Redesigning a minibinder against an actinomycete UTRA domain

The target is a UTRA domain-containing protein from Actinomycetes.

Target sequence: MIPESWREHRRDDDNELLGYIDELDGRFQARTLFGFPLGKAGDETIAEHLLDSLGLSYLAERWLLTIDGRDDPITVQIAETNPEVVTLRSVDYGYEGDYGTPFTLVVPASPSQLRPERPIA

Starting minibinder: SAAREAIRALMERFEREGRPIVERFVESMEGSSGTGLDFVRADNELIEPTAALQKAAGRAGLPEEFRPLIEALSEEFLERMRRAWEERRRRQ

Backbone model:
Amino acid sequence: MIPESWREHRRDDDNELLGYIDELDGRFQARTLFGFPLGKAGDETIAEHLLDSLGLSYLAERWLLTIDGRDDPITVQIAETNPEVVTLRSVDYGYEGDYGTPFTLVVPASPSQLRPERPIA
Amino acid sequence: SAAREAIRALMERFEREGRPIVERFVESMEGSSGTGLDFVRADNELIEPTAALQKAAGRAGLPEEFRPLIEALSEEFLERMRRAWEERRRRQ
């Protein structure tokens, strides 16, 4: 579940939800719709501009999912995200399960379990 | 050869099923209405054709050295979509 202390951040011109701003000890952390931290925590205006600049482009990236029983993570894509869960689907040709196998993580997803295949911010 | 013809048939099937998905997404990025959610939808719609391609290649008994060619087909669609998305983002 997205914490209530995290503030929604929406694009001014169309009101689209882009992610959240998480404030702790005067520092502001931009976060994706599923809670993954974007950039470093710091100035509020910088965190807001980061979300404005990225929009929802992070949803178009490939992500790496760590699952029990494997040494290497698998490549996944974001299938659906809401404040409670993020649904992923395997797009890893080397994964022993079927292409498209779904996985679900509780939001906010841990960066140790779900991370981008390449740097986003 | 028989293997080359089987690959060609699989490629044509994949193109027929996947191209409309990619073209619809690219068109939405060229218009004013496209979003990252549209990318997610298109990306998810490509899963079924991609899985079907992989299963069909397995049933045809294609040698392992053809696997990179099959994988490249699906990656070409994703690269087209990613490029269209990045191009739209730069204009905003």
């Amino acid at each position: 579940m997205i914490p209530e202390s995290w503030r929604e951040h929406r694009r001014d011109d169309d009101n689209e939800l882009l992610g959240y701003i998480d404030e702790l000890d005067g520092r502001f952390q931009a976060r994706t719709l599923f809670g993954f931290p974007l950039g470093k925590a710091g100035d509020e205006t910088i965190a807001e501009h980061l979300l404005d600049s990225l929009g929802l482009s992070y949803l178009a990236e490939r992500w790496l999912l760590t699952i029990d029983g494997r040494d290497d993570p698998i490549t996944v894509q974001i299938a659906e995200t809401n404040p409670e869960v993020v649904t992923l689907r395997s797009v890893d040709y080397g994964y022993e399960g079927d292409y498209g196998t779904p996985f679900t993580l509780v939001v906010p997803a841990s960066p140790s379990q779900l991370r981008p295949e390449r740097p986003i911010a | 050869s028989a293997a080359r013809e089987a690959i060609r048939a699989l490629m044509e099937r994949f193109e027929r099923e996947g191209r409309p998905i990619v073209e619809r997404f690219v068109e939405s990025m060229e218009g004013s209405s496209g979003t990252g959610l549209d990318f997610v939808r298109a990306d998810n719609e490509l899963i079924e054709p991609t899985a079907a391609l992989q299963k069909a290649a397995g049933r045809a008994g294609l040698p392992e050295e053809f696997r990179p060619l099959i994988e490249a087909l699906s990656e070409e669609f994703l690269e087209r979509m990613r490029r269209a998305w990045e191009e739209r983002r730069r204009r905003q």

All structures and changes in binding described here are computed, and none has been confirmed by experiment.

1. Introduced into the starting design, F39Y/Q54M produces a large predicted gain in binding. Both positions, on the binder's second helix, keep their partners: Y39 lies against target A60, and M54 against target Y93 and Y99. Methionine plausibly suits those rings better than a polar glutamine, although its share cannot be separated from that of Y39. This becomes the parent, the best design so far and the one on which further substitutions are made.

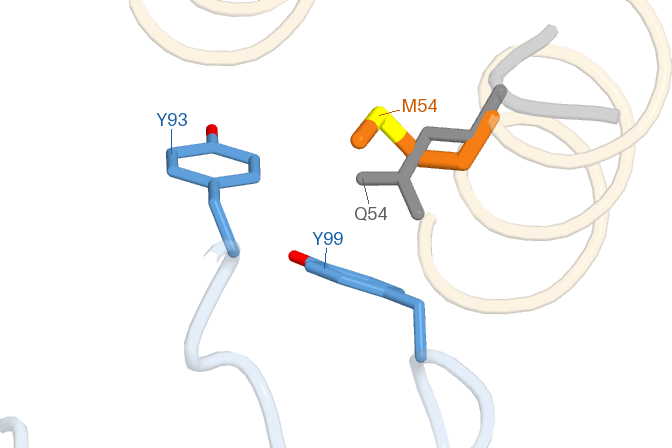
Q54M beside target Y93 and Y99, with the old side chain in gray, the new one in orange and target residues in blue. Here and below, any dashes link polar atoms that lie close in one sampled model; the text counts only contacts that most of the models share.

2. M54V/K55T leaves the modelled hold on the target looser than the parent's. The shorter valine still reaches target Y93 but no longer Y99, and threonine gives up the salt bridge from binder K55 to target D98. Either loss could contribute, and the parent stays.

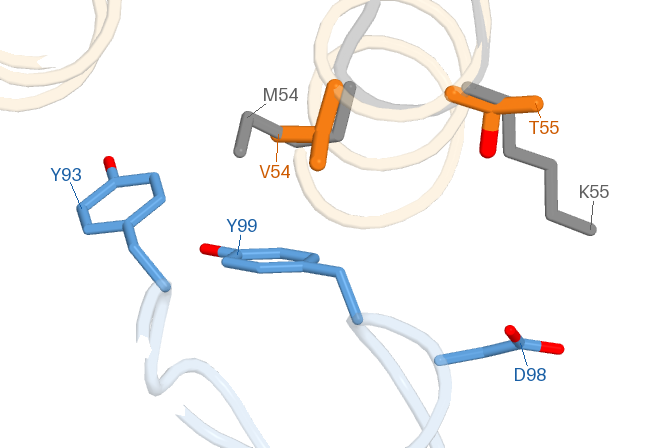
M54V/K55T with target Y93, D98 and Y99.

3. With A51R/S74V, the binder is predicted to bind about as well as the parent. Alanine sat against target Y99, whereas arginine only grazes it and D98. On the third helix, valine keeps serine's contact with target Y93 but cannot make its hydrogen bond. That bond appears dispensable here, and neither substitution is kept.

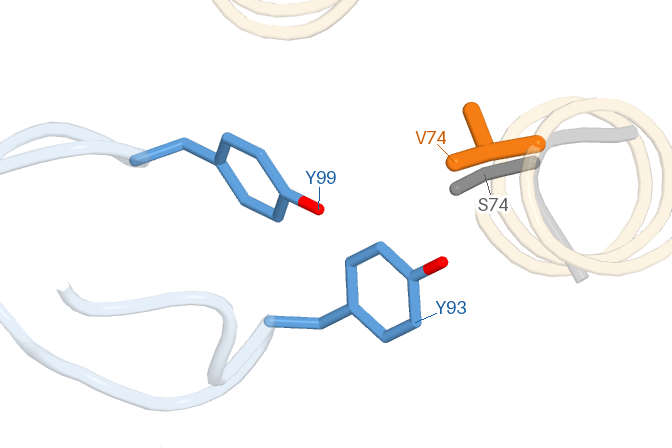
S74V with target Y93 and Y99.

4. Introduced into the parent, L37D/E71N produces a large loss in predicted binding. Leucine lay against target L56, while aspartate finds no lasting partner, probably because a carboxylate is poorly suited to that hydrophobic surface. N71 still meets target Y93, but binder S74 and E75 lose their hydrogen bonds to it, so the damage may be shared. Both are dropped.

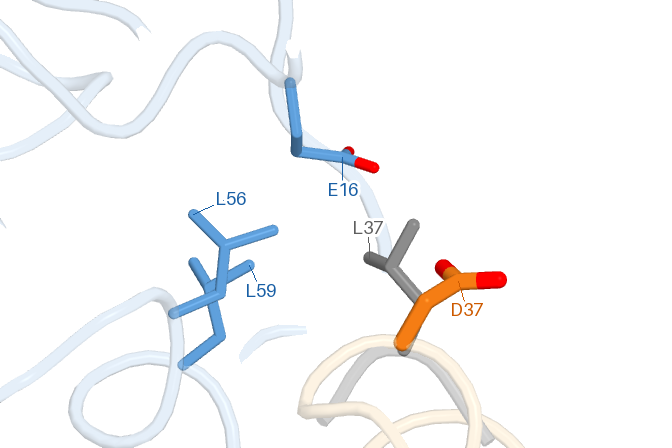
L37D with target E16, L56 and L59.

5. D43S/T50G/E75Y/L78Q loosens the predicted hold on the target. New hydrogen bonds form, from S43 to target A60 and Q77, from Q78 to Q77, and from Y75 to target E117. However, tyrosine forfeits the glutamate's salt bridge with target R62, glycine all but abandons target Y99, and binder L37, N44 and A51 lose packing. The added polar contacts apparently do not repay these losses, and the parent stands.

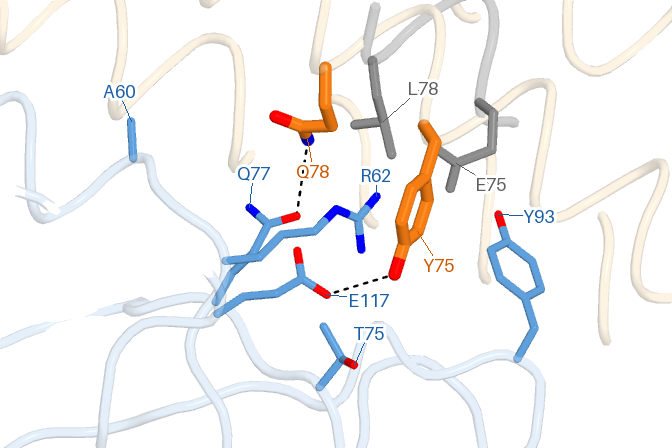
E75Y/L78Q with target R62, Q77, Y93 and E117 among the surrounding residues.

6. L37W/K55R/E71R/W85F is predicted to make the binder bind better. Where leucine touched only target L56, the broad indole of W37 spans L33, L56, L59 and T81. On the third helix, F85 adds target L56 and A60 to the S57 contact that tryptophan made, and R71 rests on target Y93 as glutamate did. R55 loses the salt bridge to target D98, which is evidently not essential. Wider hydrophobic coverage is the likeliest explanation, though no substitution is isolated. All four pass into the new parent.

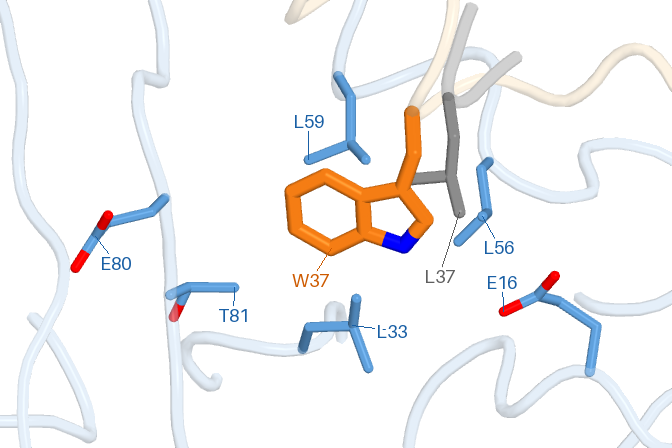
L37W with target L33, L56, L59 and T81 among its neighbors.

7. Introduced into this parent, I47F/M54L/E75Q/F85A produces a large predicted loss and shifts the pose. F47 keeps target R89 and Y99 and picks up G100, but loses Q77 and V91. A85 is too short to reach the surface that phenylalanine covered. L54 does engage target Y93 and Y99, while Q75, like the glutamate in this parent, makes no firm contact. Positions 47 and 85 are the natural suspects, and the whole set is discarded.

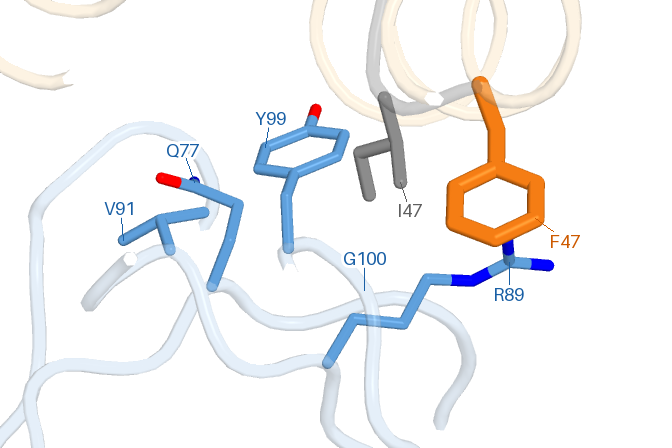
I47F with target Q77, R89, V91, Y99 and G100.

8. N44G/R71W leaves the computed hold far looser, with no reliable placement of the binder. In the parent, N44 hydrogen-bonds to target Q77 and R71 lies on target Y93. Glycine removes a side chain and tends to destabilize a helix, and tryptophan may be hard to accommodate, but without a trustworthy pose these remain guesses. The parent is retained.

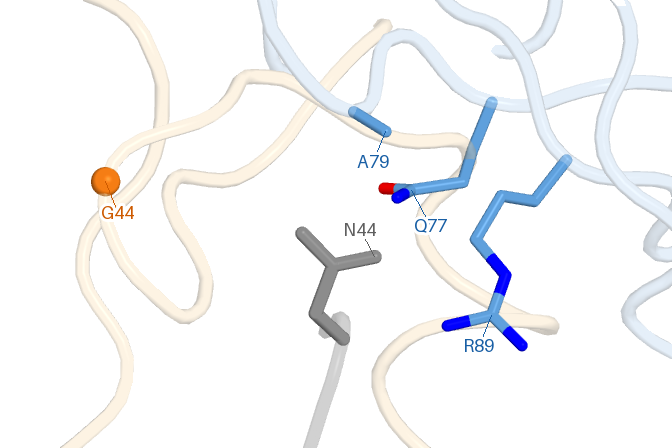
N44G laid onto the parent's pose, with target Q77, A79 and R89.

9. V40T/F85H is expected to make the binder bind worse. Valine packed against target L59 and A79, which threonine, similar in shape but bearing a hydroxyl, only brushes. Histidine holds none of phenylalanine's contacts with target L56, S57 and A60. Both put polar atoms against a largely apolar surface, a reasonable explanation for the decline, and neither is kept.

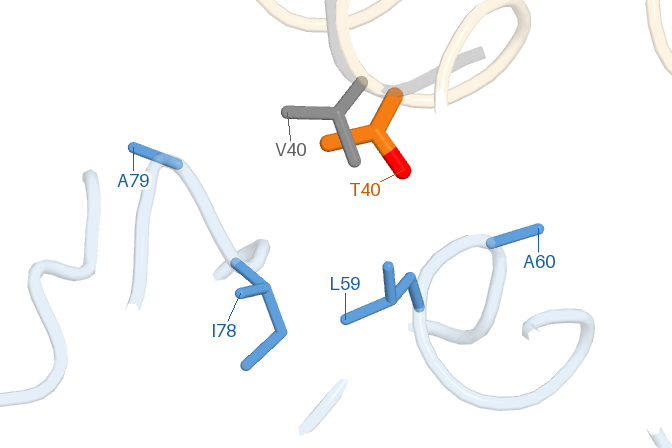
V40T with target L59, A60, I78 and A79.

10. Introduced into the parent, D43S/I47H produces a large drop in predicted binding. Serine hydrogen-bonds to target Q77 but loses aspartate's salt bridge with target R62. Histidine retains target R89 and Y99 while losing Q77 and V91, just as phenylalanine did. This suggests that the site prefers a branched aliphatic side chain to a flat ring, although serine may also cost something. The parent is unchanged.

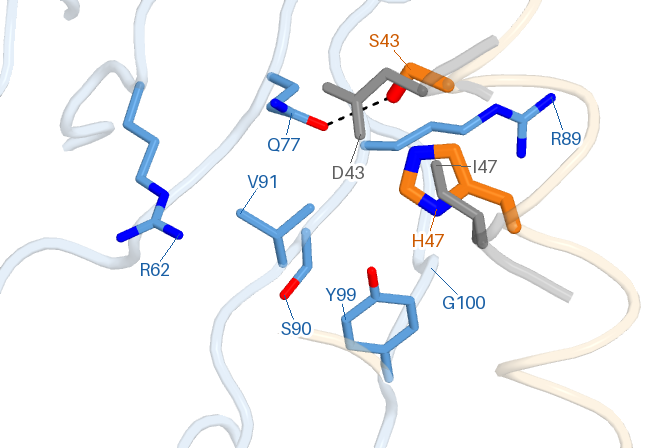
D43S/I47H with target R62, Q77, R89, V91 and Y99 among the residues drawn.

11. G36A/N44L leaves the modelled hold tighter than the parent's. The methyl group of A36 settles against target L56, which glycine scarcely reached. L44 exchanges asparagine's hydrogen bond to target Q77 for packing against Q77 and A79. Both residues add apolar surface and favor a helix more than those they replace, and either effect could help. The pair is carried forward as the new parent.

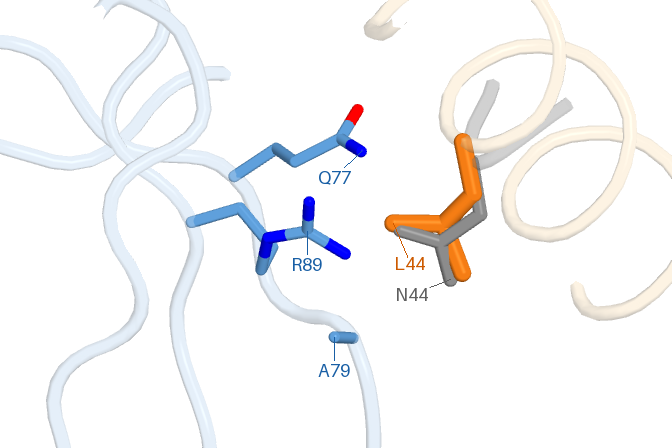
N44L with target Q77, A79 and R89.

12. L44Y/A51W/R71N/R89K is predicted to make binding much worse, and no dependable pose emerges. In the parent, L44 fits against target Q77 and A79, A51 against Y99 and R71 against Y93, while binder R89 reaches target S53 and S57. Two large rings on the second helix could crowd the interface, but no contacts are available to test that idea. All four are dropped.

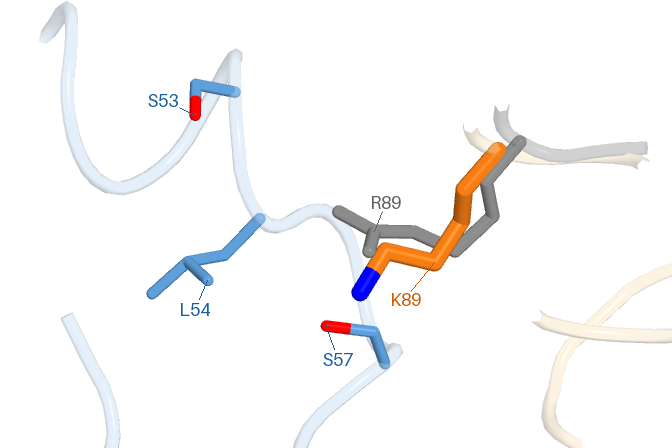
Binder R89K with target S53, L54 and S57.

13. Introduced into the parent, A51V/R67D/R82M/E86K produces a large predicted loss, again without a credible pose. It removes two well-connected arginines on the third helix: R67 lies on target Y93 and bonds to its backbone, and R82 bonds to the backbone of target A60 and pairs with E61. Valine also adds bulk beside target Y99. E86K should relieve a repulsion from target E61, but any benefit is hidden. The parent stays.

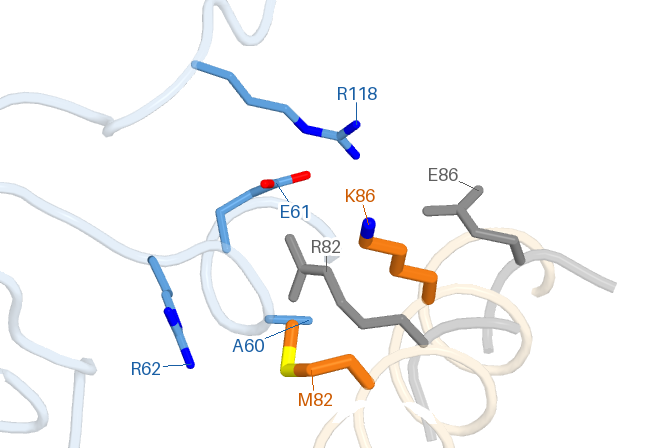
R82M/E86K laid onto the parent's pose, with target A60, E61, R62 and R118.

14. G18A/D43A leaves the predicted hold about as it was. Position 18, on the first helix, has no persistent contact with the target in either form. Alanine at 43 packs against target Q77 as aspartate does, and in this parent the aspartate already lacks its salt bridge to target R62. The carboxylate therefore seems unnecessary here. Neither substitution is adopted.

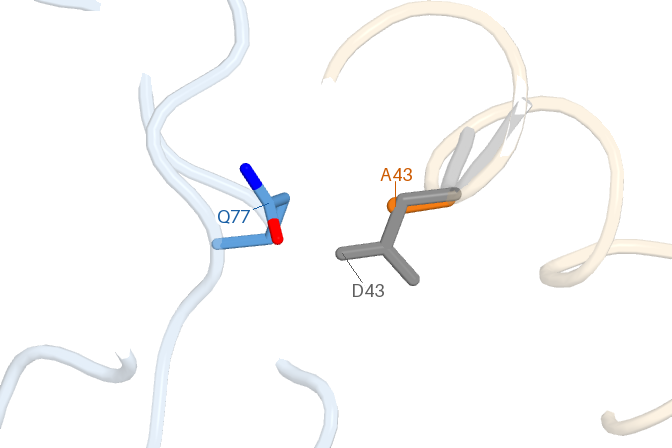
D43A beside target Q77.

15. With R71Q/R89K, the binder is expected to bind much as the parent does. Glutamine takes over arginine's contact with target Y93, and lysine stays on target S57 while losing the hydrogen bond to the S53 backbone. Neither arginine appears specifically required, which also makes R89K an unlikely main cause of the loss in design 12. The parent is kept.

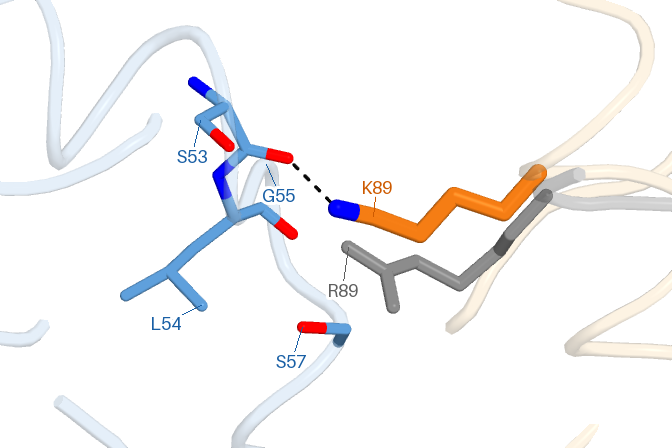
Binder R89K with target S53, L54, G55 and S57.

16. Introduced into the parent, E75R/F85H produces a large loss in computed binding. E75 forms a salt bridge with target R62, whereas arginine brings the same charge as that partner and makes no stable contact. H85 keeps target S57 but loses A60. Both designs containing F85H fare worse, although the charge reversal may account for much of this decline. Both substitutions are rejected.

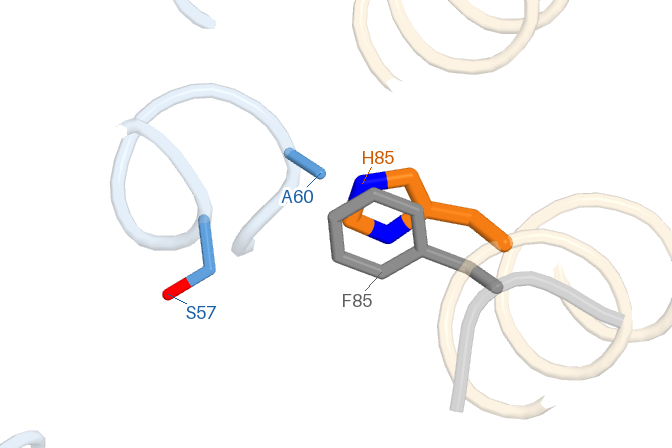
F85H with target S57 and A60.

17. A36G/L44N/E45F/T50V leaves the modelled hold looser. The first two substitutions undo design 11: glycine largely loses target L56, and asparagine keeps target A79, bonding to its backbone, but no longer packs on Q77. F45, like the glutamate before it, has no regular partner, while V50 adds target Y93 to threonine's Y99 contact. The result supports the A36/L44 pair without distinguishing between them, and the parent remains.

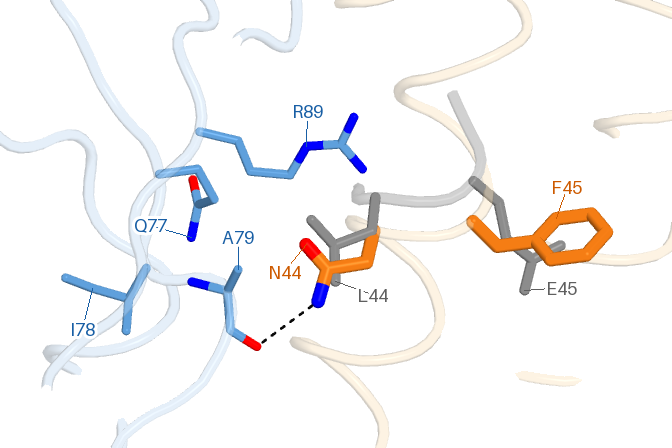
L44N/E45F with target Q77, I78, A79 and R89.

18. Y39K/I70V/E75Q/L78V is predicted to make the binder bind far worse, with no convincing pose. Lysine replaces the ring that lay against target A60, and glutamine removes the charge paired with target R62. The valines shorten side chains that only skimmed target Y93 and R62, so they might matter more to the binder's own packing. The cause cannot be assigned, and none is kept.

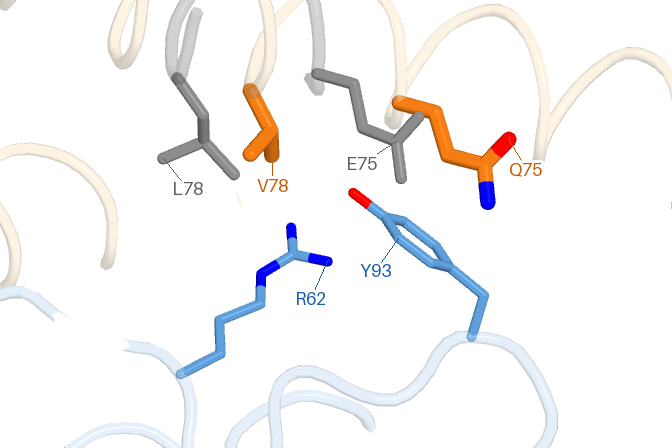
E75Q/L78V laid onto the parent's pose, with target R62 and Y93.

The best overall is design 11, which carries G36A/L37W/F39Y/N44L/Q54M/K55R/E71R/W85F. It has a confidently modelled interface and is predicted to bind far better than the starting design.

Final sequence: SAAREAIRALMERFEREGRPIVERFVESMEGSSGTAWDYVRADLELIEPTAALMRAAGRAGLPEEFRPLIRALSEEFLERMRRAFEERRRRQ

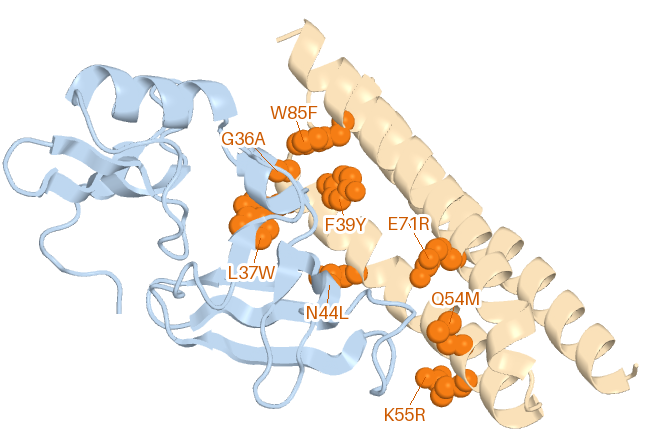
The final complex, with the target in pale blue, the binder in pale orange and side chains that differ from the start as orange spheres.

The predictions favor a largely hydrophobic face on the binder's second helix, supported by the third. Against target L56, S57, L59 and A60, they favor alanine at binder position 36, a large apolar residue at 37, valine at 40 and hydrophobic rings at 39 and 85. Along the target strands, leucine at 44 suits Q77 and A79, and isoleucine at 47 suits R89 and the neighboring V91 and Y99. Around target Y93 and Y99, the best design has methionine at 54, with small residues at 50 and 51.

Among the polar contacts, the predictions favor keeping binder E75 opposite target R62, R82 beside target E61, and R67 on target Y93. Binder positions 43, 71, 74 and 89 tolerate at least some replacements, and a salt bridge from 55 is optional.

The computed outcomes argue against aspartate at 37, polar residues at 40 and 85, rings at 47, glycine or tyrosine at 44, and a positive charge at 75. Because every design changes several residues together, these preferences are inferences, but they generally favor well-fitted apolar packing over additional hydrogen bonds.